Target, an Lrp/AsnC family transcriptional regulator from the TACK group: MQNMKALALIRIKGQSSPQKGIQAILKVQGVEMAFPVFGRFDAVALLSAENLEKLKETVLKIRAVEGVKKTETLIQV

Starting nanobody: QVQLQESGGGLVQAGGSLRLSCAASGSTISNMIMGWYRQAPGKLRELVAAILSDGITNYADSVKGRFTISRDNAKNTVYLQMNSLKAEDTAVYYCNAIEVLRRGFYMYWGQGTQVTVSS

Folding the sequences together gives this model.
């Protein structure tokens, strides 16, 4: 049985170093990897969760990270 | 639409090195997030390394400083250089591709290549 996977697209306040935000996001339970990106978003995170409820909890924890302005979640098709 | 084929696995002594290759066919991987996962017997598959289309990389803590992921978009191929191998690195290694869509993503897997590290 495999965990659910999702991609979180994350906007971080432009005044902060994205590296600091990414390190904080990596500490959230359920985040496998996080990368800086450019464009409408500042980071992408690969999330792994046992089920949809745990996935939603992980997204909420990411949104609570200082400097995180917005998230959009892509579900594995 | 993407087929991934790993190669380069085998038996190696602790402290040794191996280079894994993942050849992709059916579509270019140039805009995809590529990665390597591994699975040891009785354990869940775990992410080892990932590389974005622009070359940005990320690694599991257990392999940082020892493993290097790279991509060659002209050859439609991704590599994993594994140095200073330990018995705990013994696993089947899987190549992975993530194709991001407007409202989701596809995840593609190879069939895996066995890496066995002996003392």

The site spans the target's strand residues Lys5 to Leu7, Glu32 to Pro36 and Leu46, plus its tail, Leu74 to Val77. The nanobody's CDR2 lies against target Met33 to Pro36, while CDR3 meets the other strands and the tail. Numbering runs sequentially along each chain, without an antibody scheme.

All structures and binding effects here come from computation rather than experiment. Each variant is compared with its parent, the best design so far.

## Variant 1: G104I

G104I leaves the modelled interface about the same. In CDR3, Gly104 only grazes the target's tail. Isoleucine packs against target Val77, and binder Arg103 gains a backbone hydrogen bond to Ile75, but these additions bring no clear benefit. The starting design remains the parent.

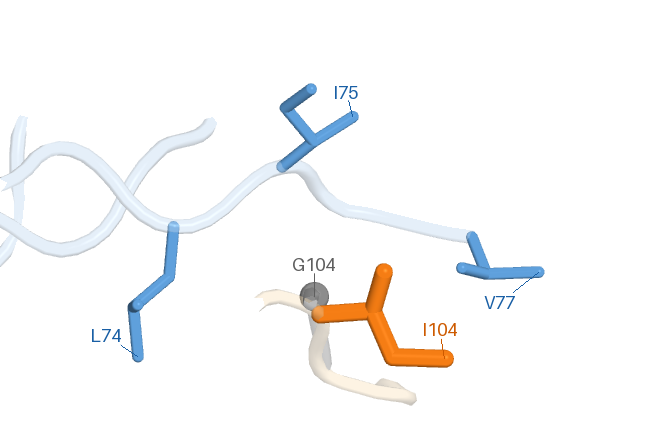
G104I beside target Leu74, Ile75 and Val77, with the old side chain gray, the new one orange and target residues blue. These views use one predicted model apiece and draw its polar contacts as dashes; a bond that most other predictions lack is treated as absent in the text.

## Variant 2: Y59M+Y106R

With Y59M+Y106R, the modelled interface improves, and this variant becomes the parent. Binder position 59 has no lasting target contact before or after. Arg106 packs on target Val77 as the tyrosine did, presumably through its aliphatic stem. The contacts do not explain the gain, and neither change can be credited alone.

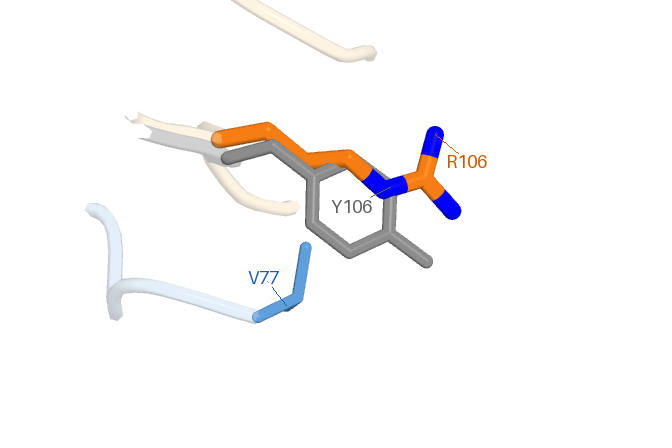
Y106R next to target Val77.

## Variant 3: L101P

L101P makes the modelled interface deteriorate. Binder Leu101 merely brushes target Leu74 and Val77, and proline makes no stable contact. Binder Ile98 also loses its packing on target Leu46, suggesting that proline's constrained backbone disturbs the shape of CDR3. The parent stays.

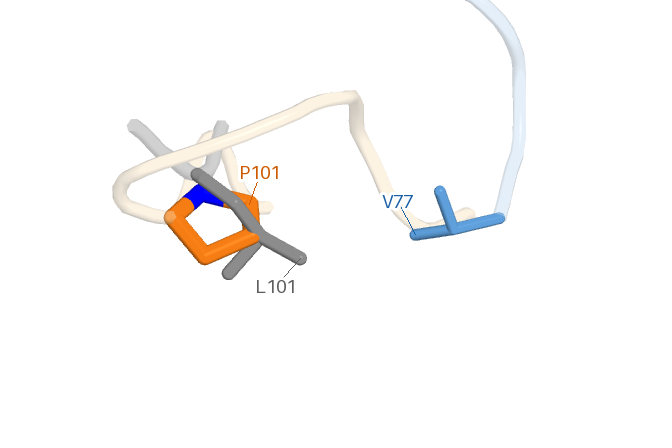
L101P near target Val77.

## Variant 4: M32A+M107E

Under M32A+M107E the modelled interface deteriorates, so both changes are dropped. Binder position 32 has no persistent target contact either way. Met107 packs on target Lys5, Leu46 and Gln76, whereas glutamate retains only Lys5, forming a salt bridge with it. That charge pair may not repay the lost packing, although M32A could also contribute.

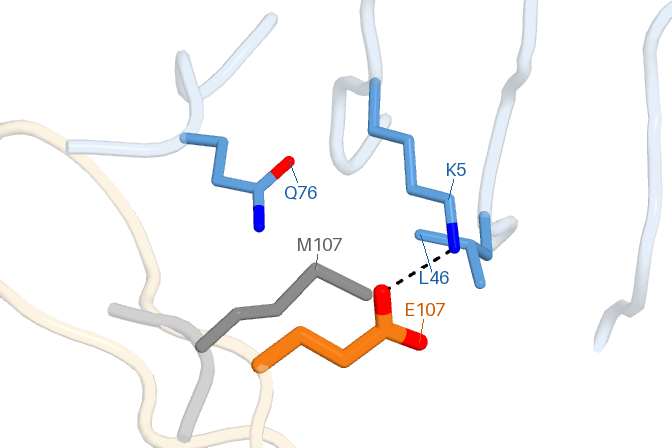
M107E with target Lys5, Leu46 and Gln76.

## Variant 5: F105Y

F105Y causes the modelled interface to deteriorate sharply and is discarded. Binder Phe105 nestles among target Lys5, Ala6, Leu7, Leu74, Ile75 and Gln76, while its backbone hydrogen-bonds to those of Ile75 and Val77. Tyrosine keeps these bonds but trades Lys5 for Leu46. Elsewhere, binder Ile56 loses target Pro36 and binder Ile98 loses Leu46. The added hydroxyl probably fits poorly in this largely nonpolar pocket and shifts the nanobody.

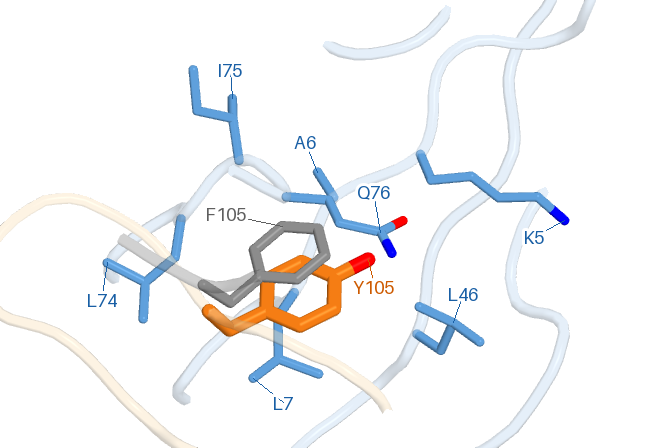
F105Y among target Lys5, Ala6, Leu7, Leu46 and Leu74 to Gln76.

## Variant 6: L101V+G104Y

The modelled interface is essentially unchanged by L101V+G104Y. Binder Val101 gives up leucine's glancing contacts, while Tyr104 packs on target Ile75 and Val77. Extra bulk against the tail again shows no net benefit, though the two changes could offset each other. Neither is kept.

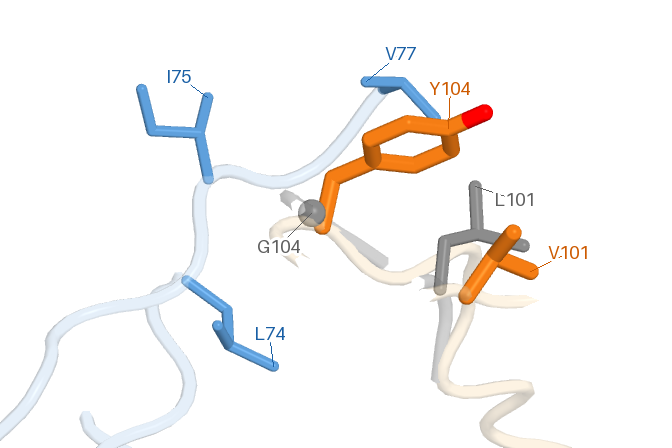
G104Y and L101V near target Leu74, Ile75 and Val77.

## Variant 7: V100T+F105Y

With V100T+F105Y, the modelled interface deteriorates severely. In the parent, which stays, binder Val100 and Phe105 both pack on target Leu7. The variant has no reliably predicted binding position, so its contacts cannot be read. F105Y is very damaging by itself, leaving threonine's share unknown.

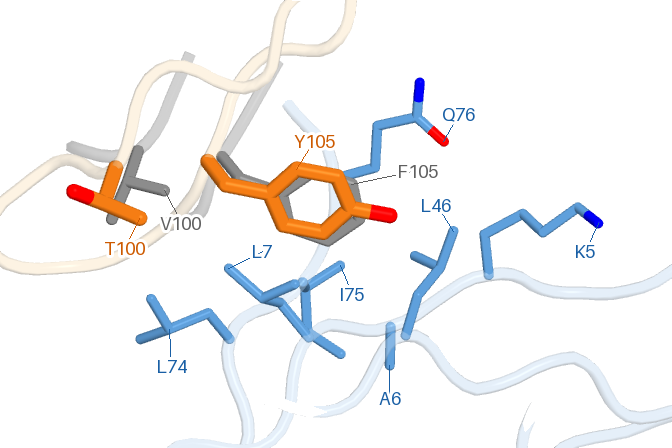
F105Y and V100T, with target Lys5 to Leu7, Leu46 and Leu74 to Gln76.

## Variant 8: F105V

For F105V, the modelled interface deteriorates. Valine preserves the backbone bonds to the target's tail and packs on Leu7, Leu74 and Gln76, but loses the packing on Lys5, Ala6 and Ile75. It probably leaves part of the pocket empty, and the parent keeps its phenylalanine.

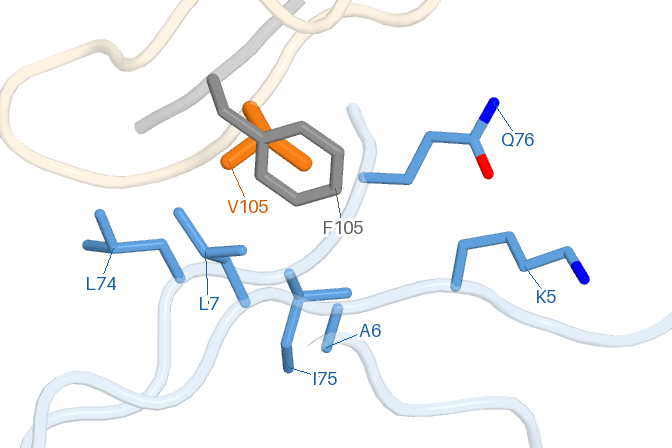
F105V facing target Lys5 to Leu7 and Leu74 to Gln76.

## Variant 9: V100W

V100W makes little difference to the modelled interface. Tryptophan exchanges valine's contact with target Leu7 for packing on Val37 and Val44, and binder Asn58 picks up target Met33. There seems to be room for a large ring, with one hydrophobic contact substituting for another. The parent is retained.

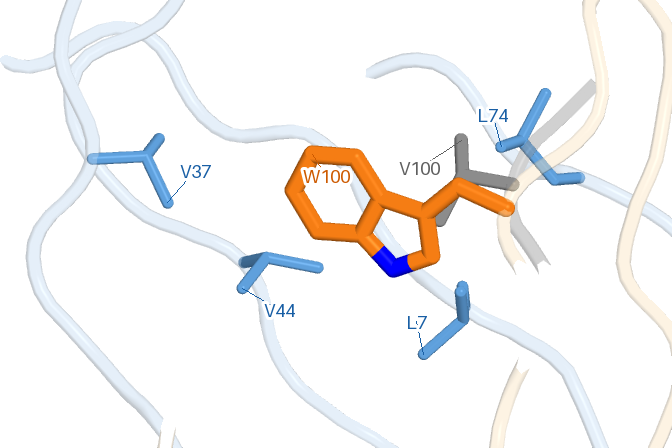
V100W amid target Leu7, Val37, Val44 and Leu74.

## Variant 10: L52F+F105L

L52F+F105L makes the modelled interface deteriorate greatly, and both changes are set aside. They replace binder Leu52, which rests on target Phe35, and the ring that fills the pocket by Leu7. No trustworthy arrangement of the complex emerges, so this variant cannot show how each change contributes.

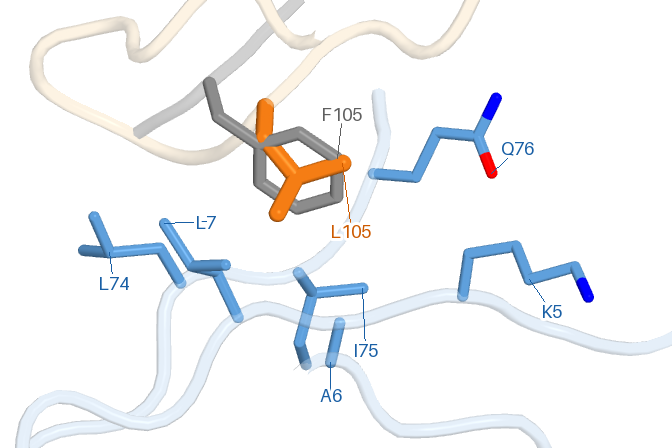
F105L, with target Lys5 to Leu7 and Leu74 to Gln76.

## Variant 11: G104V

After G104V, the modelled interface holds about level. Valine packs on target Val77, which glycine hardly reaches. As with isoleucine and tyrosine, the side chain is accommodated without evident advantage, perhaps because the end of the target chain offers little burial. Gly104 stays in the parent.

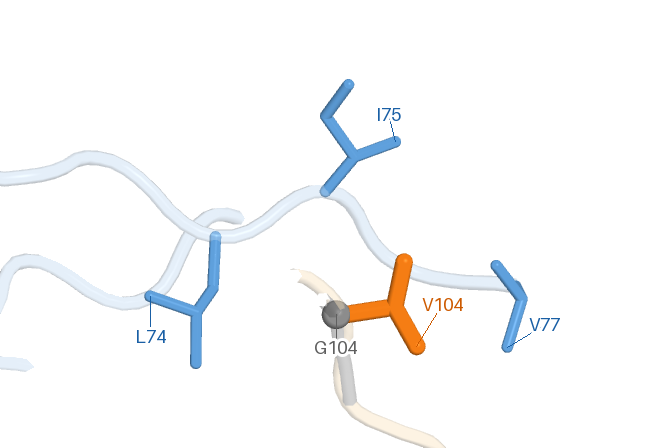
G104V alongside target Leu74, Ile75 and Val77.

## Variant 12: A50L+L52E

The modelled interface deteriorates with A50L+L52E, which is not carried forward. Binder Ala50 packs on target Met33 and Phe35, but leucine keeps only Phe35. Glu52 leaves Phe35 to pack on target Val37 and hydrogen-bond to the backbone of Phe38.

Binder Asn58 gains target Pro36 but loses its bond to the Ala34 backbone, while binder Leu47 and Ile56 lose Met33 and Pro36, respectively. CDR2 appears displaced, whether by bulk at 50, charge at 52 or both.

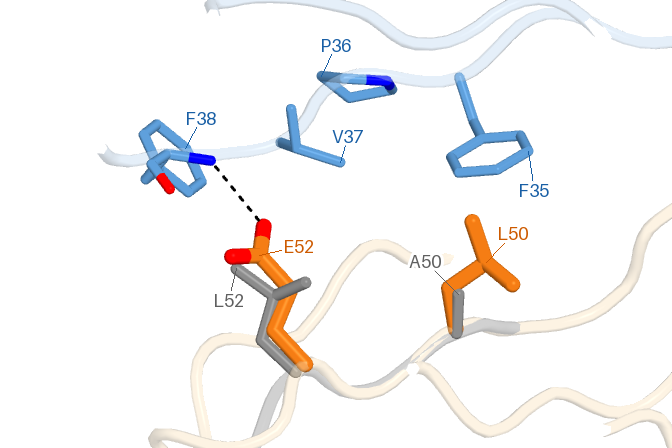
L52E and A50L by target Phe35 to Phe38, with the old binder laid onto the new pose.

## Variant 13: N58Q+V100I

N58Q+V100I improves the modelled interface and becomes the parent. Binder Asn58 packs on target Phe35 and hydrogen-bonds to the Ala34 backbone. Glutamine, one methylene longer, keeps both contacts, adds a bond to the Glu32 backbone and packs on Leu26 and Met33. Binder Ile56 also gains Phe35, while Ile100 packs on Leu7 just as valine does. Glutamine's reach is a plausible explanation, but neither change is tested alone.

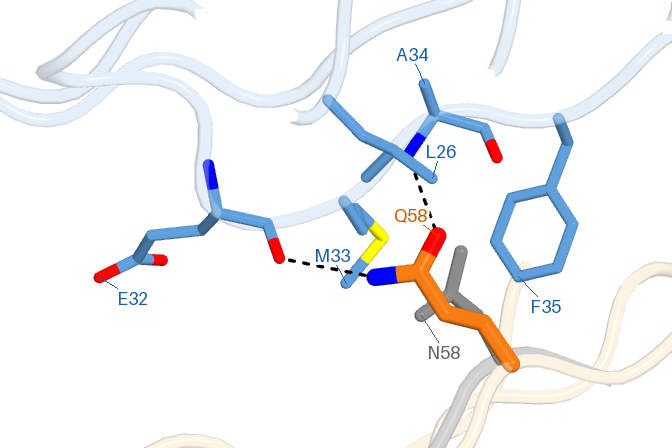
N58Q with target Leu26 and Glu32 to Phe35.

## Variant 14: T57S+R106W

With T57S+R106W, the modelled interface deteriorates, and the parent stands. Binder position 57 still only skims target Phe35, and Trp106 packs on Val77 as arginine does. The losses lie elsewhere: binder Gln58 loses its bond to the Glu32 backbone, and Ile98 loses the parent's contact with target Met33. This suggests a shift in seating that either change could cause.

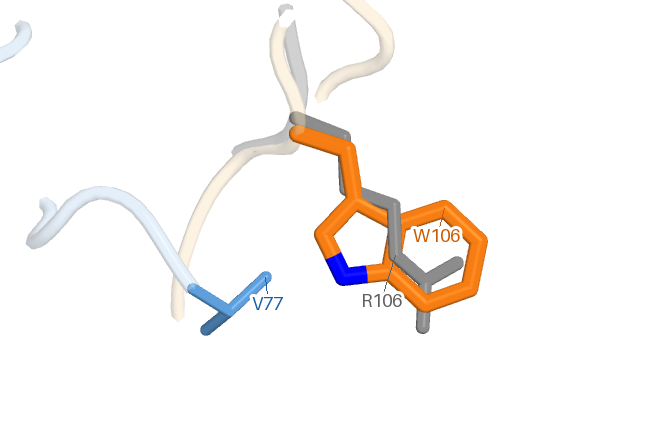
R106W beside target Val77.

## Variant 15: F105L

On its own, F105L makes the modelled interface deteriorate steeply, and it is dropped. Leucine keeps the backbone bonds to the tail but loses target Lys5 and Leu74. Farther away, binder Ile56 loses Phe35, Gln58 its Glu32 bond, and Ile98 its Met33 contact. Hydrophobicity alone seems insufficient: the flat phenyl ring probably helps position the whole nanobody.

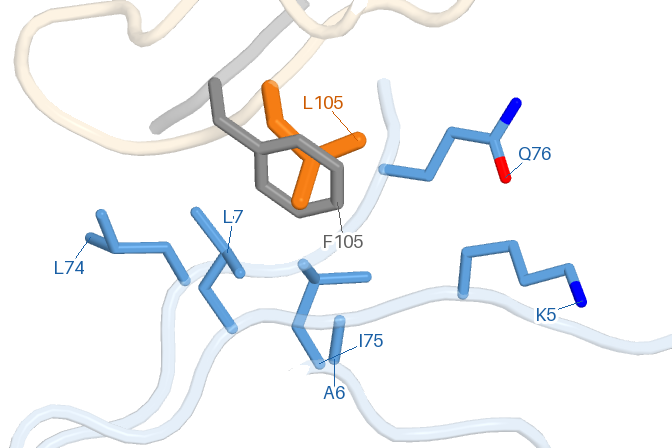
F105L surrounded by target Lys5 to Leu7 and Leu74 to Gln76.

## Variant 16: L52S

L52S improves the modelled interface and is kept. Serine still packs on target Phe35, and binder Ile33 in CDR1 now joins it. The smaller side chain may let neighbouring residues settle more closely around that ring.

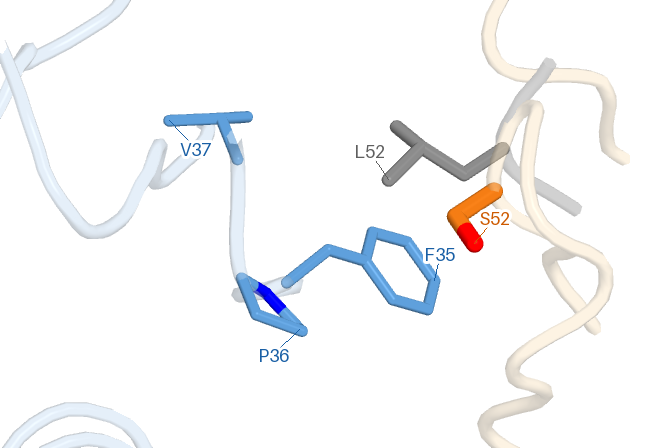
L52S near target Phe35, Pro36 and Val37.

## The resulting design

The best design carries L52S+N58Q+Y59M+V100I+Y106R. Its interface is confidently predicted and, in the model, greatly improved over the start.

Final nanobody: QVQLQESGGGLVQAGGSLRLSCAASGSTISNMIMGWYRQAPGKLRELVAAISSDGITQMADSVKGRFTISRDNAKNTVYLQMNSLKAEDTAVYYCNAIEILRRGFRMYWGQGTQVTVSS

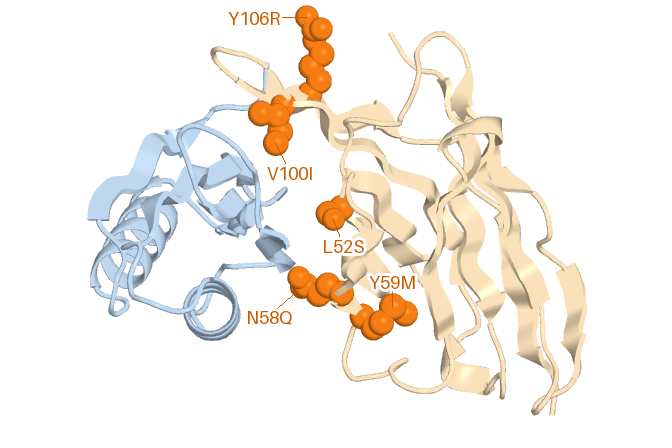
The whole final complex, with the target pale blue, the binder pale orange and side chains that differ from the start as orange spheres.

## What this target wants

Above all, the predictions favor phenylalanine at binder position 105, filling the pocket between target Lys5 to Leu7 and the tail while its backbone pairs with Ile75 and Val77. Around it, they support a hydrophobic residue at 100 against Leu7 and methionine at 107 against Lys5 and Gln76. Arginine at 106 is favored, though only tested in combination.

The other main patch is target Met33 and Phe35, covered by binder Ile33, Leu47, Ile56 and Ile98 together with the small Ala50 and Ser52. Here the predictions favor glutamine at 58, also introduced in a pair, whose amide reaches the Glu32 and Ala34 backbone. Framework Tyr37 adds a hydrogen bond to target Glu32.

The predictions argue against tyrosine, leucine or valine at 105 and proline at 101. Paired changes raise more tentative warnings about glutamate at 52 or 107, leucine at 50 and tryptophan at 106. Added bulk at 104, or tryptophan at 100, is tolerated but brings no predicted gain.